Researcher: The target is a plant germin-like protein: MALLQYPPGTVNPPHTHPRGTELLFIIEGTLEVGLVDTTNKLFTNVLYKGDIFAFPKGLVHFQINNDKYQTVTALAAFSSSNAGLVRLPNTLFNSSAPISDEVLEISFGVSGDVVKALRAQFA

The starting nanobody, numbered sequentially along its chain, is: EVQLVESGGGLVQAGGSLRLSCVASGISLKHAQVAWYRQPPGNERDWVATIYYKRIRYADSVKGRFTVSRDNAKNTLYLQMNSLEPEDTATYYCWDLENQIWGQGTLVTVSS

The two are predicted to dock like this:
Amino acid sequence: MALLQYPPGTVNPPHTHPRGTELLFIIEGTLEVGLVDTTNKLFTNVLYKGDIFAFPKGLVHFQINNDKYQTVTALAAFSSSNAGLVRLPNTLFNSSAPISDEVLEISFGVSGDVVKALRAQFA
Amino acid sequence: EVQLVESGGGLVQAGGSLRLSCVASGISLKHAQVAWYRQPPGNERDWVATIYYKRIRYADSVKGRFTVSRDNAKNTLYLQMNSLEPEDTATYYCWDLENQIWGQGTLVTVSS
Repeated sequence: MALLQYPPGTVNPPHTHPRGTELLFIIEGTLEVGLVDTTNKLFTNVLYKGDIFAFPKGLVHFQINNDKYQTVTALAAFSSSNAGLVRLPNTLFNSSAPISDEVLEISFGVSGDVVKALRAQFA
Repeated sequence: EVQLVESGGGLVQAGGSLRLSCVASGISLKHAQVAWYRQPPGNERDWVATIYYKRIRYADSVKGRFTVSRDNAKNTLYLQMNSLEPEDTATYYCWDLENQIWGQGTLVTVSS
């Protein structure tokens, strides 16, 4: 199990745990969470002290602390000692060898200027 | 191994200024969500400020007096503290969201 803290205004960006389901328990504060299933349906919830939420293995999810002042404290447990982590923004725009502009332009349906701007945020 | 190391703490008179540093290794602060916290003697840690890319937030108690900045070339986060008051006395910590780690802290004492 791991003790997690989310300072005010922070986000754990969209990510996956390829090899483990995560169970999250709120100790203190209020945390908004989101989960996207394989049909691209978004499920969101606001979790309060004592609430539990499960992030199924492999699904894209995120957490955000929208509170202005309070840090959120939570416990996380994983179904695997090696759950893994794929952080989508970093994987797409800051991999060690870059995904080509062509792949990203086609995949997102955007111009090279947009792809370049997104990469620059990670450079 | 990911490490955060704070420095720059010390004794300063009320109304004075001090700049704290947090040097990171094993992560790039450019991409990190990093926060400053402080722990007054005998009290819990209080959030001070958070930085993520260009998004910066401050606790109301320090807004206008404290400024966070980052030097990506030195992989260092700064906390500029102006107009210090005795209630700002605390051990100041930097903290990284992704790795859930704290630095060792640096003590700031503000005397009247």

Modeller: All structures and binding changes here are computed predictions, not laboratory measurements.

Researcher: Binder T50, in CDR2, only grazes target P7, P8 and T10. What does T50R do?

Modeller: It is predicted to be deleterious. Arginine also just grazes the surface, while CDR1 loses hydrogen bonds to target F122 and A123. The long side chain may shift the binder's seating.

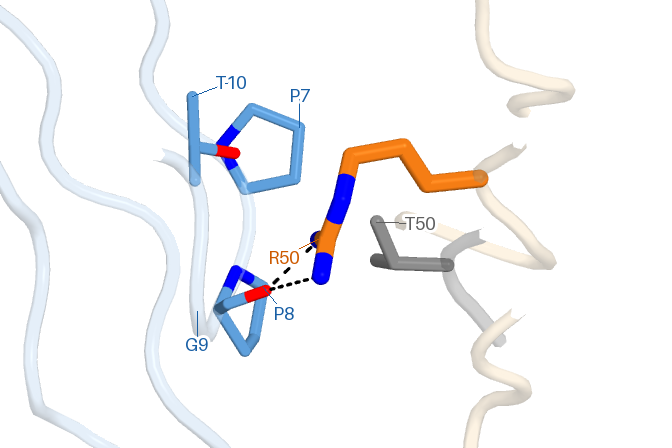
T50R, with the old side chain gray, the new one orange, and target P7, P8, G9 and T10 blue. In every panel, a dashed line is a polar contact in that particular model; some don't hold up in repeat predictions, and the text doesn't count them.

Researcher: What about S28N and H31Q in CDR1, with Y53F in CDR2? S28 has no lasting contact, H31 and Y53 lie against target F122, and H31 also hydrogen-bonds to its backbone.

Modeller: This mutant is predicted to be beneficial and becomes the incumbent, the design to build on. Q31 keeps the packing without the bond, N28 brushes the target's C-terminus, and F53 adds target Q121. Broader packing there may help, though no replacement is isolated.

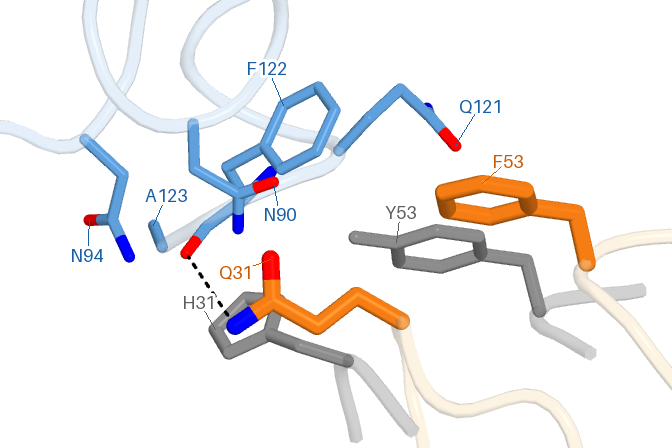
H31Q and Y53F near target Q121, F122 and A123.

Researcher: And T50V, R57W and L97Y? T50 makes only light contact, R57 in CDR2 touches target G9, and L97 in CDR3 meets target Y6 and T10.

Modeller: The prediction is neutral, so the incumbent stays. V50 meets target T10, W57 adds target K68, and Y97 trades target T10 for N12. Binder A35 leaves target P7, so gains and losses may cancel.

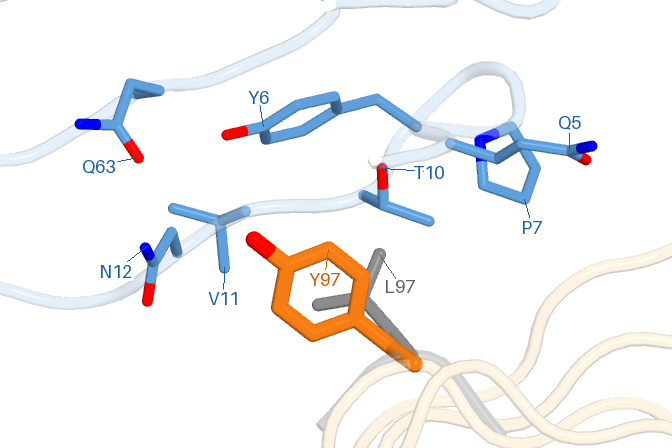
L97Y near target Y6, T10 and N12.

Researcher: Suppose that leucine on target Y6 and T10 takes L97F instead, with L29I at a noncontacting CDR1 position?

Modeller: The pair is predicted to be beneficial and is kept. F97 spans target Y6, V11 and N12, while I29 stays off the target. The ring plausibly covers these strands better, though I29 could contribute indirectly.

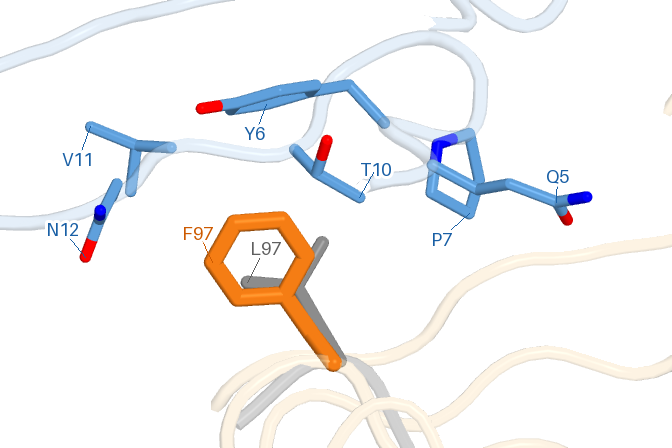
L97F near target Y6, V11 and N12.

Researcher: In CDR2, Y52 rests on target V11, and R55 hydrogen-bonds to the target's G9 backbone. How do Y52E and R55S fare?

Modeller: They are predicted to be strongly deleterious. E52 bonds to the target's V11 backbone, but S55 loses contact and binder Q33 slips off target T10. One new bond apparently cannot repay those losses.

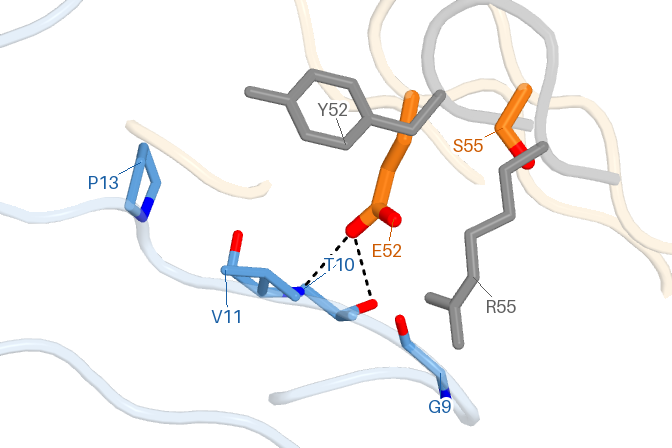
Y52E and R55S near target G9, T10 and V11.

Researcher: Binder R57 now only skims target G9. What of R57L?

Modeller: That replacement is predicted to be beneficial and joins the incumbent. Leucine settles against target G9. A shorter, nonpolar side chain probably suits this proline- and glycine-rich turn.

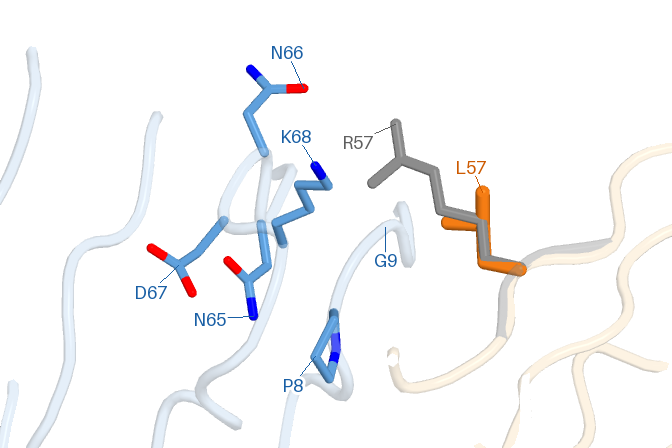
R57L near target P8, G9 and K68.

Researcher: What about N28L with F97D? N28 brushes target F122 and A123, and F97 covers target Y6, T10, V11 and N12.

Modeller: The predicted effect is severely deleterious. L28 makes no lasting contact, and D97 scarcely reaches target Q5 and V11. Swapping a broad ring for a small charge that is costly to bury is the likelier cause.

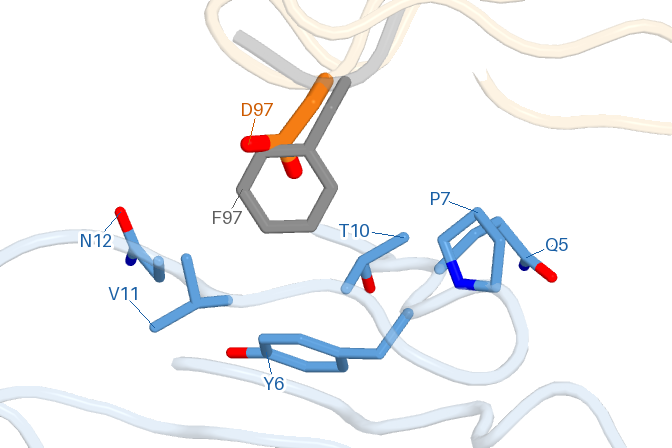
F97D near target Q5, Y6 and V11.

Researcher: And Y52R with R55P? Y52 still rests on target V11, and R55 bonds to the target's G9 backbone.

Modeller: This pair is predicted to be beneficial and is carried forward. R52 takes over the bond to target G9, leaving P55 out of contact. Binder F53 leaves the target's C-terminal helix, but N28 and Q31 gain bonds to its backbone. Moving the arginine may seat both loops better.

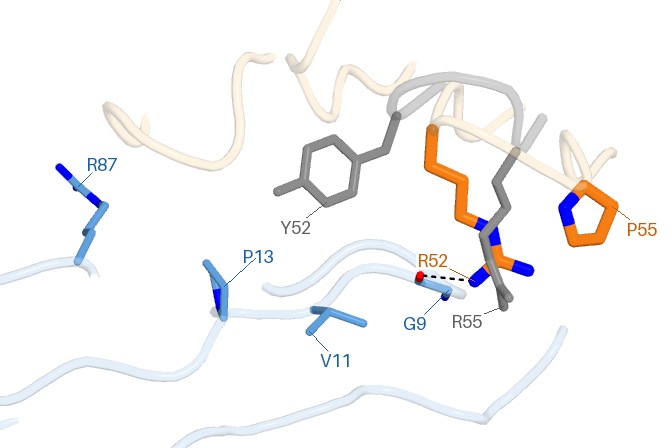
Y52R and R55P near target G9 and V11.

Researcher: Binder L57 now lies on target P8. What happens with L57S?

Modeller: Serine is predicted to be deleterious. It hardly reaches that proline, which suggests leucine's nonpolar bulk matters.

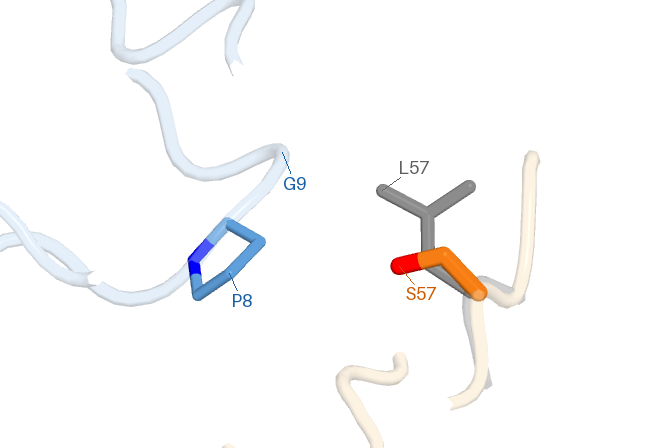
L57S beside target P8 and G9.

Researcher: E98, in CDR3, forms a salt bridge with target R87. How does E98N compare?

Modeller: It is predicted to be neutral, so E98 stays. N98 hydrogen-bonds to target R87 through its own backbone, perhaps compensating for the lost charge pair.

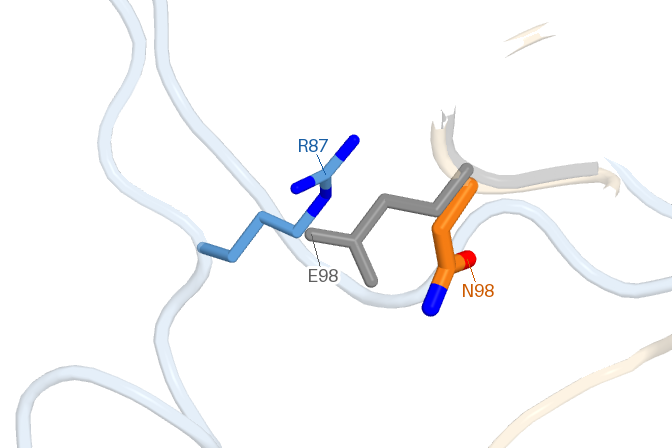
E98N beside target R87.

Researcher: What about Q31S, F53Q and Q100Y? Q31 holds target Q121 and F122, F53 is off the target, and Q100 in CDR3 touches target L4 and bonds to the Q5 backbone.

Modeller: Together they are predicted to be strongly deleterious. Y100 preserves the old contacts, but S31 and Q53 merely graze target Q121, and binder K30 loses it. A loosened hold on the helix seems likely, though the replacements are not separated.

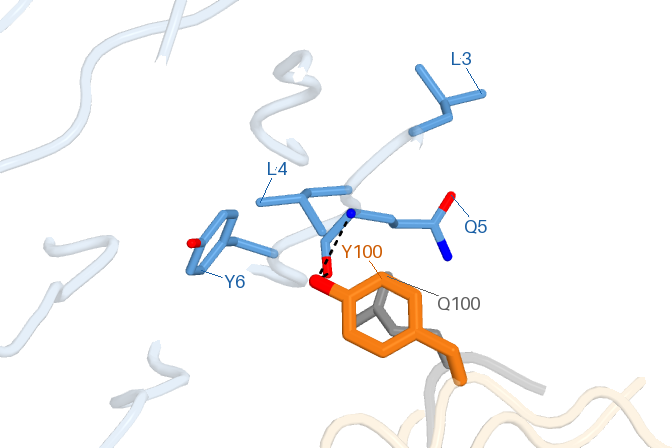
Q100Y near target L4 and Q5.

Researcher: And L57K, replacing the leucine on target P8?

Modeller: Lysine is predicted to be highly deleterious. It moves to target G9, and binder N28 and Q31 lose their bonds to the helix. As with arginine, a long, charged side chain seems a poorer fit than leucine.

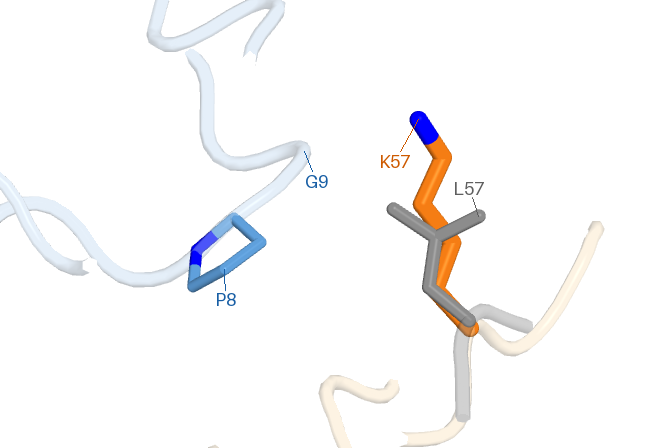
L57K beside target P8 and G9.

Researcher: Binder N28 and T50 now bond to the backbones of target F122 and P8, respectively. What do N28E and T50V do?

Modeller: The prediction is strongly deleterious. E28 loses contact, and V50 touches target P7 but has no hydroxyl for bonding. Either loss could matter, although valine appears in an earlier neutral mutant, before T50 has this bond.

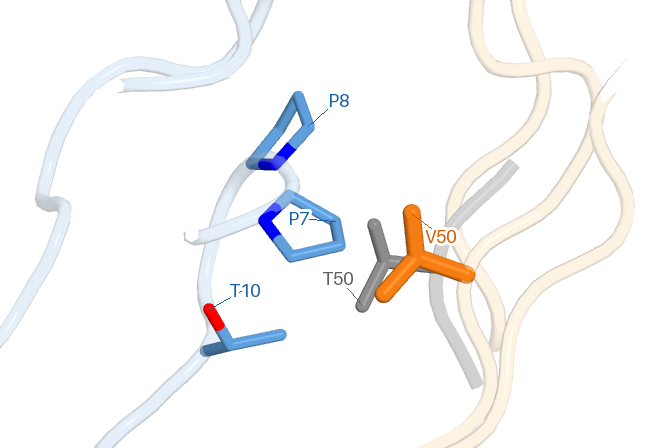
T50V near target P7, P8 and T10.

Researcher: What of R52Y with P55V? R52 bonds to target G9, and P55 has no stable contact.

Modeller: This mutant is predicted to be severely deleterious. Y52 returns to target V11, V55 stays clear, and CDR1 loses two bonds to the helix. Neither position now bonds to target G9, which may explain the drop.

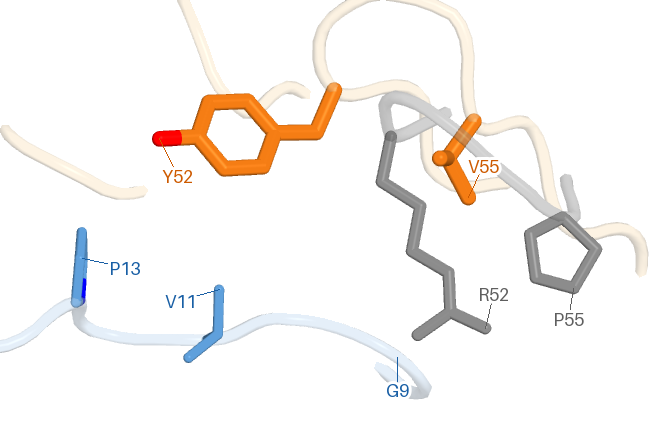
R52Y and P55V near target G9 and V11.

Researcher: And N28L alone, where asparagine bonds to the target's F122 backbone?

Modeller: It is predicted to be neutral and is not kept. Leucine lies against target F122 and A123, apparently an even trade. That points to F97D in the earlier pair, although the background differs.

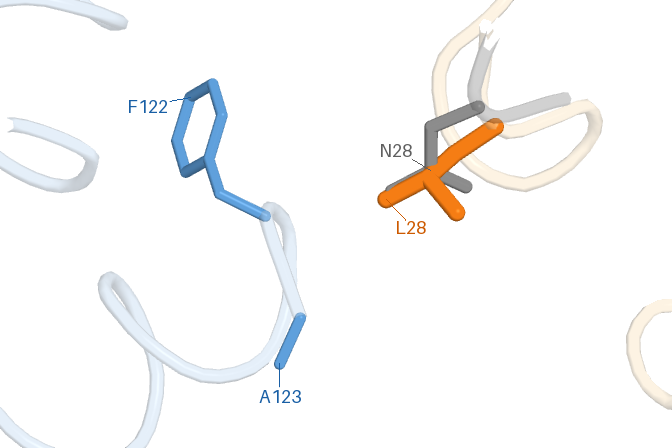
N28L beside target F122 and A123.

Researcher: How about N28I, T50I and Q100N? The old residues bond to the backbones of target F122, P8 and Q5, respectively.

Modeller: The combination is predicted to be strongly deleterious. I28 rests on target F122 and A123, I50 on target P7 and P8, and N100 loses contact. Packing probably cannot replace all three bonds.

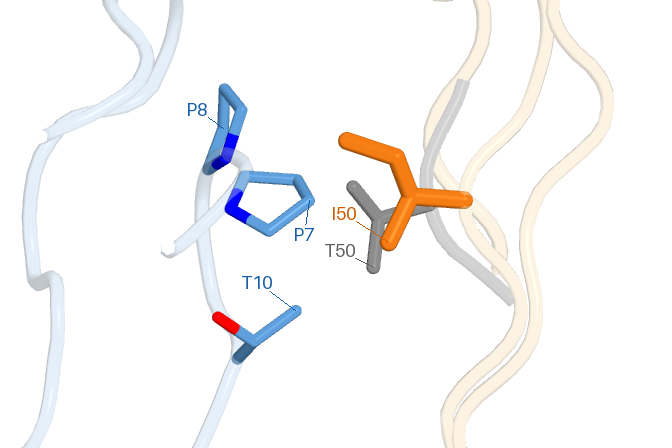
T50I near target P7, P8 and T10.

Researcher: What if Q100N comes with R52F? Q100 bonds to the backbone of target Q5, and R52 to that of target G9.

Modeller: The predicted effect is highly deleterious. N100 bonds to target L3 instead, F52 moves onto target V11 and P13, and binder N28 and Q31 lose their helix bonds. Phenylalanine cannot donate arginine's hydrogen bond, and asparagine may be too short; either could be responsible.

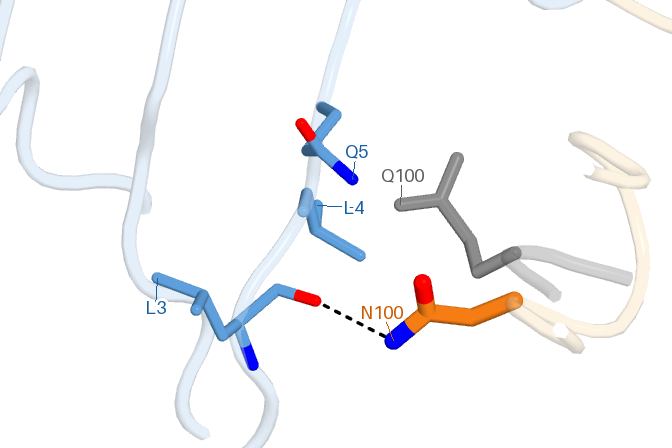
Q100N near target L3, L4 and Q5.

Researcher: And N28D with F97Q? N28 bonds to target F122, while F97 covers target Q5, Y6 and T10 through N12.

Modeller: They are predicted to be deleterious. D28 only skims target A123. Q97 bonds to the target's Q5 backbone and keeps Y6 and T10, but gives up V11 and N12. Reduced coverage and the lost bond at 28 may both contribute.

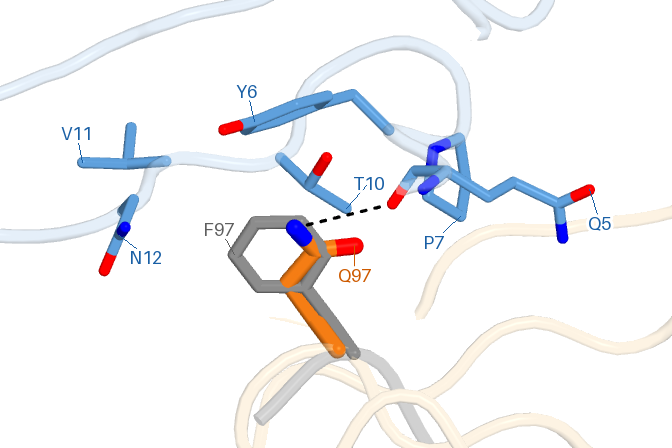
F97Q near target Q5, Y6 and T10.

Researcher: Which design is best overall?

Modeller: The incumbent carrying S28N, L29I, H31Q, Y52R, Y53F, R55P, R57L and L97F. Its interface is confidently modelled, and it is predicted to bind far better than the start: EVQLVESGGGLVQAGGSLRLSCVASGINIKQAQVAWYRQPPGNERDWVATIRFKPILYADSVKGRFTVSRDNAKNTLYLQMNSLEPEDTATYYCWDFENQIWGQGTLVTVSS

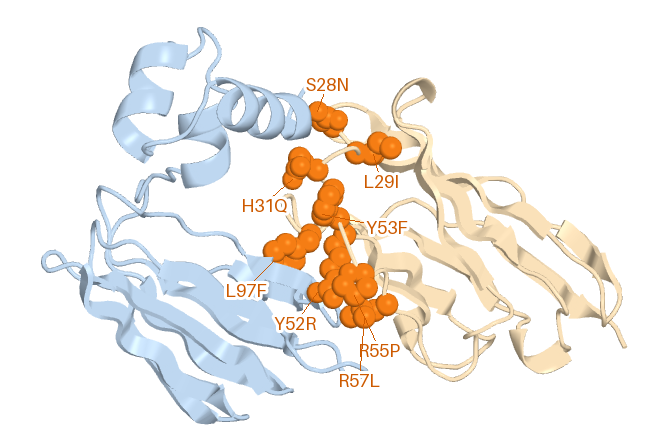
The final complex, with the target pale blue, the binder pale orange, and side chains that differ from the start as orange spheres.

Researcher: What does this target want from a binder?

Modeller: The predictions favor packing and hydrogen bonds to the backbone along target L4 through N12. On the binder, that means phenylalanine at 97 across the strands, leucine at 57 on the turn, and arginine at 52 reaching target G9. Binder T50 and Q100 also bond to this backbone, and Q31 holds the C-terminal helix. Of these, only position 57 is tested alone. Binder K30, Q33, A35, Y37, W47, D60, W95 and W102 also make contact but are never varied.

The predictions tolerate leucine at 28 and asparagine at 98. They disfavor arginine at 50, serine or a positive charge at 57, and mutants that put aspartate or glutamine at 97 or abandon the hydrogen bond to target G9.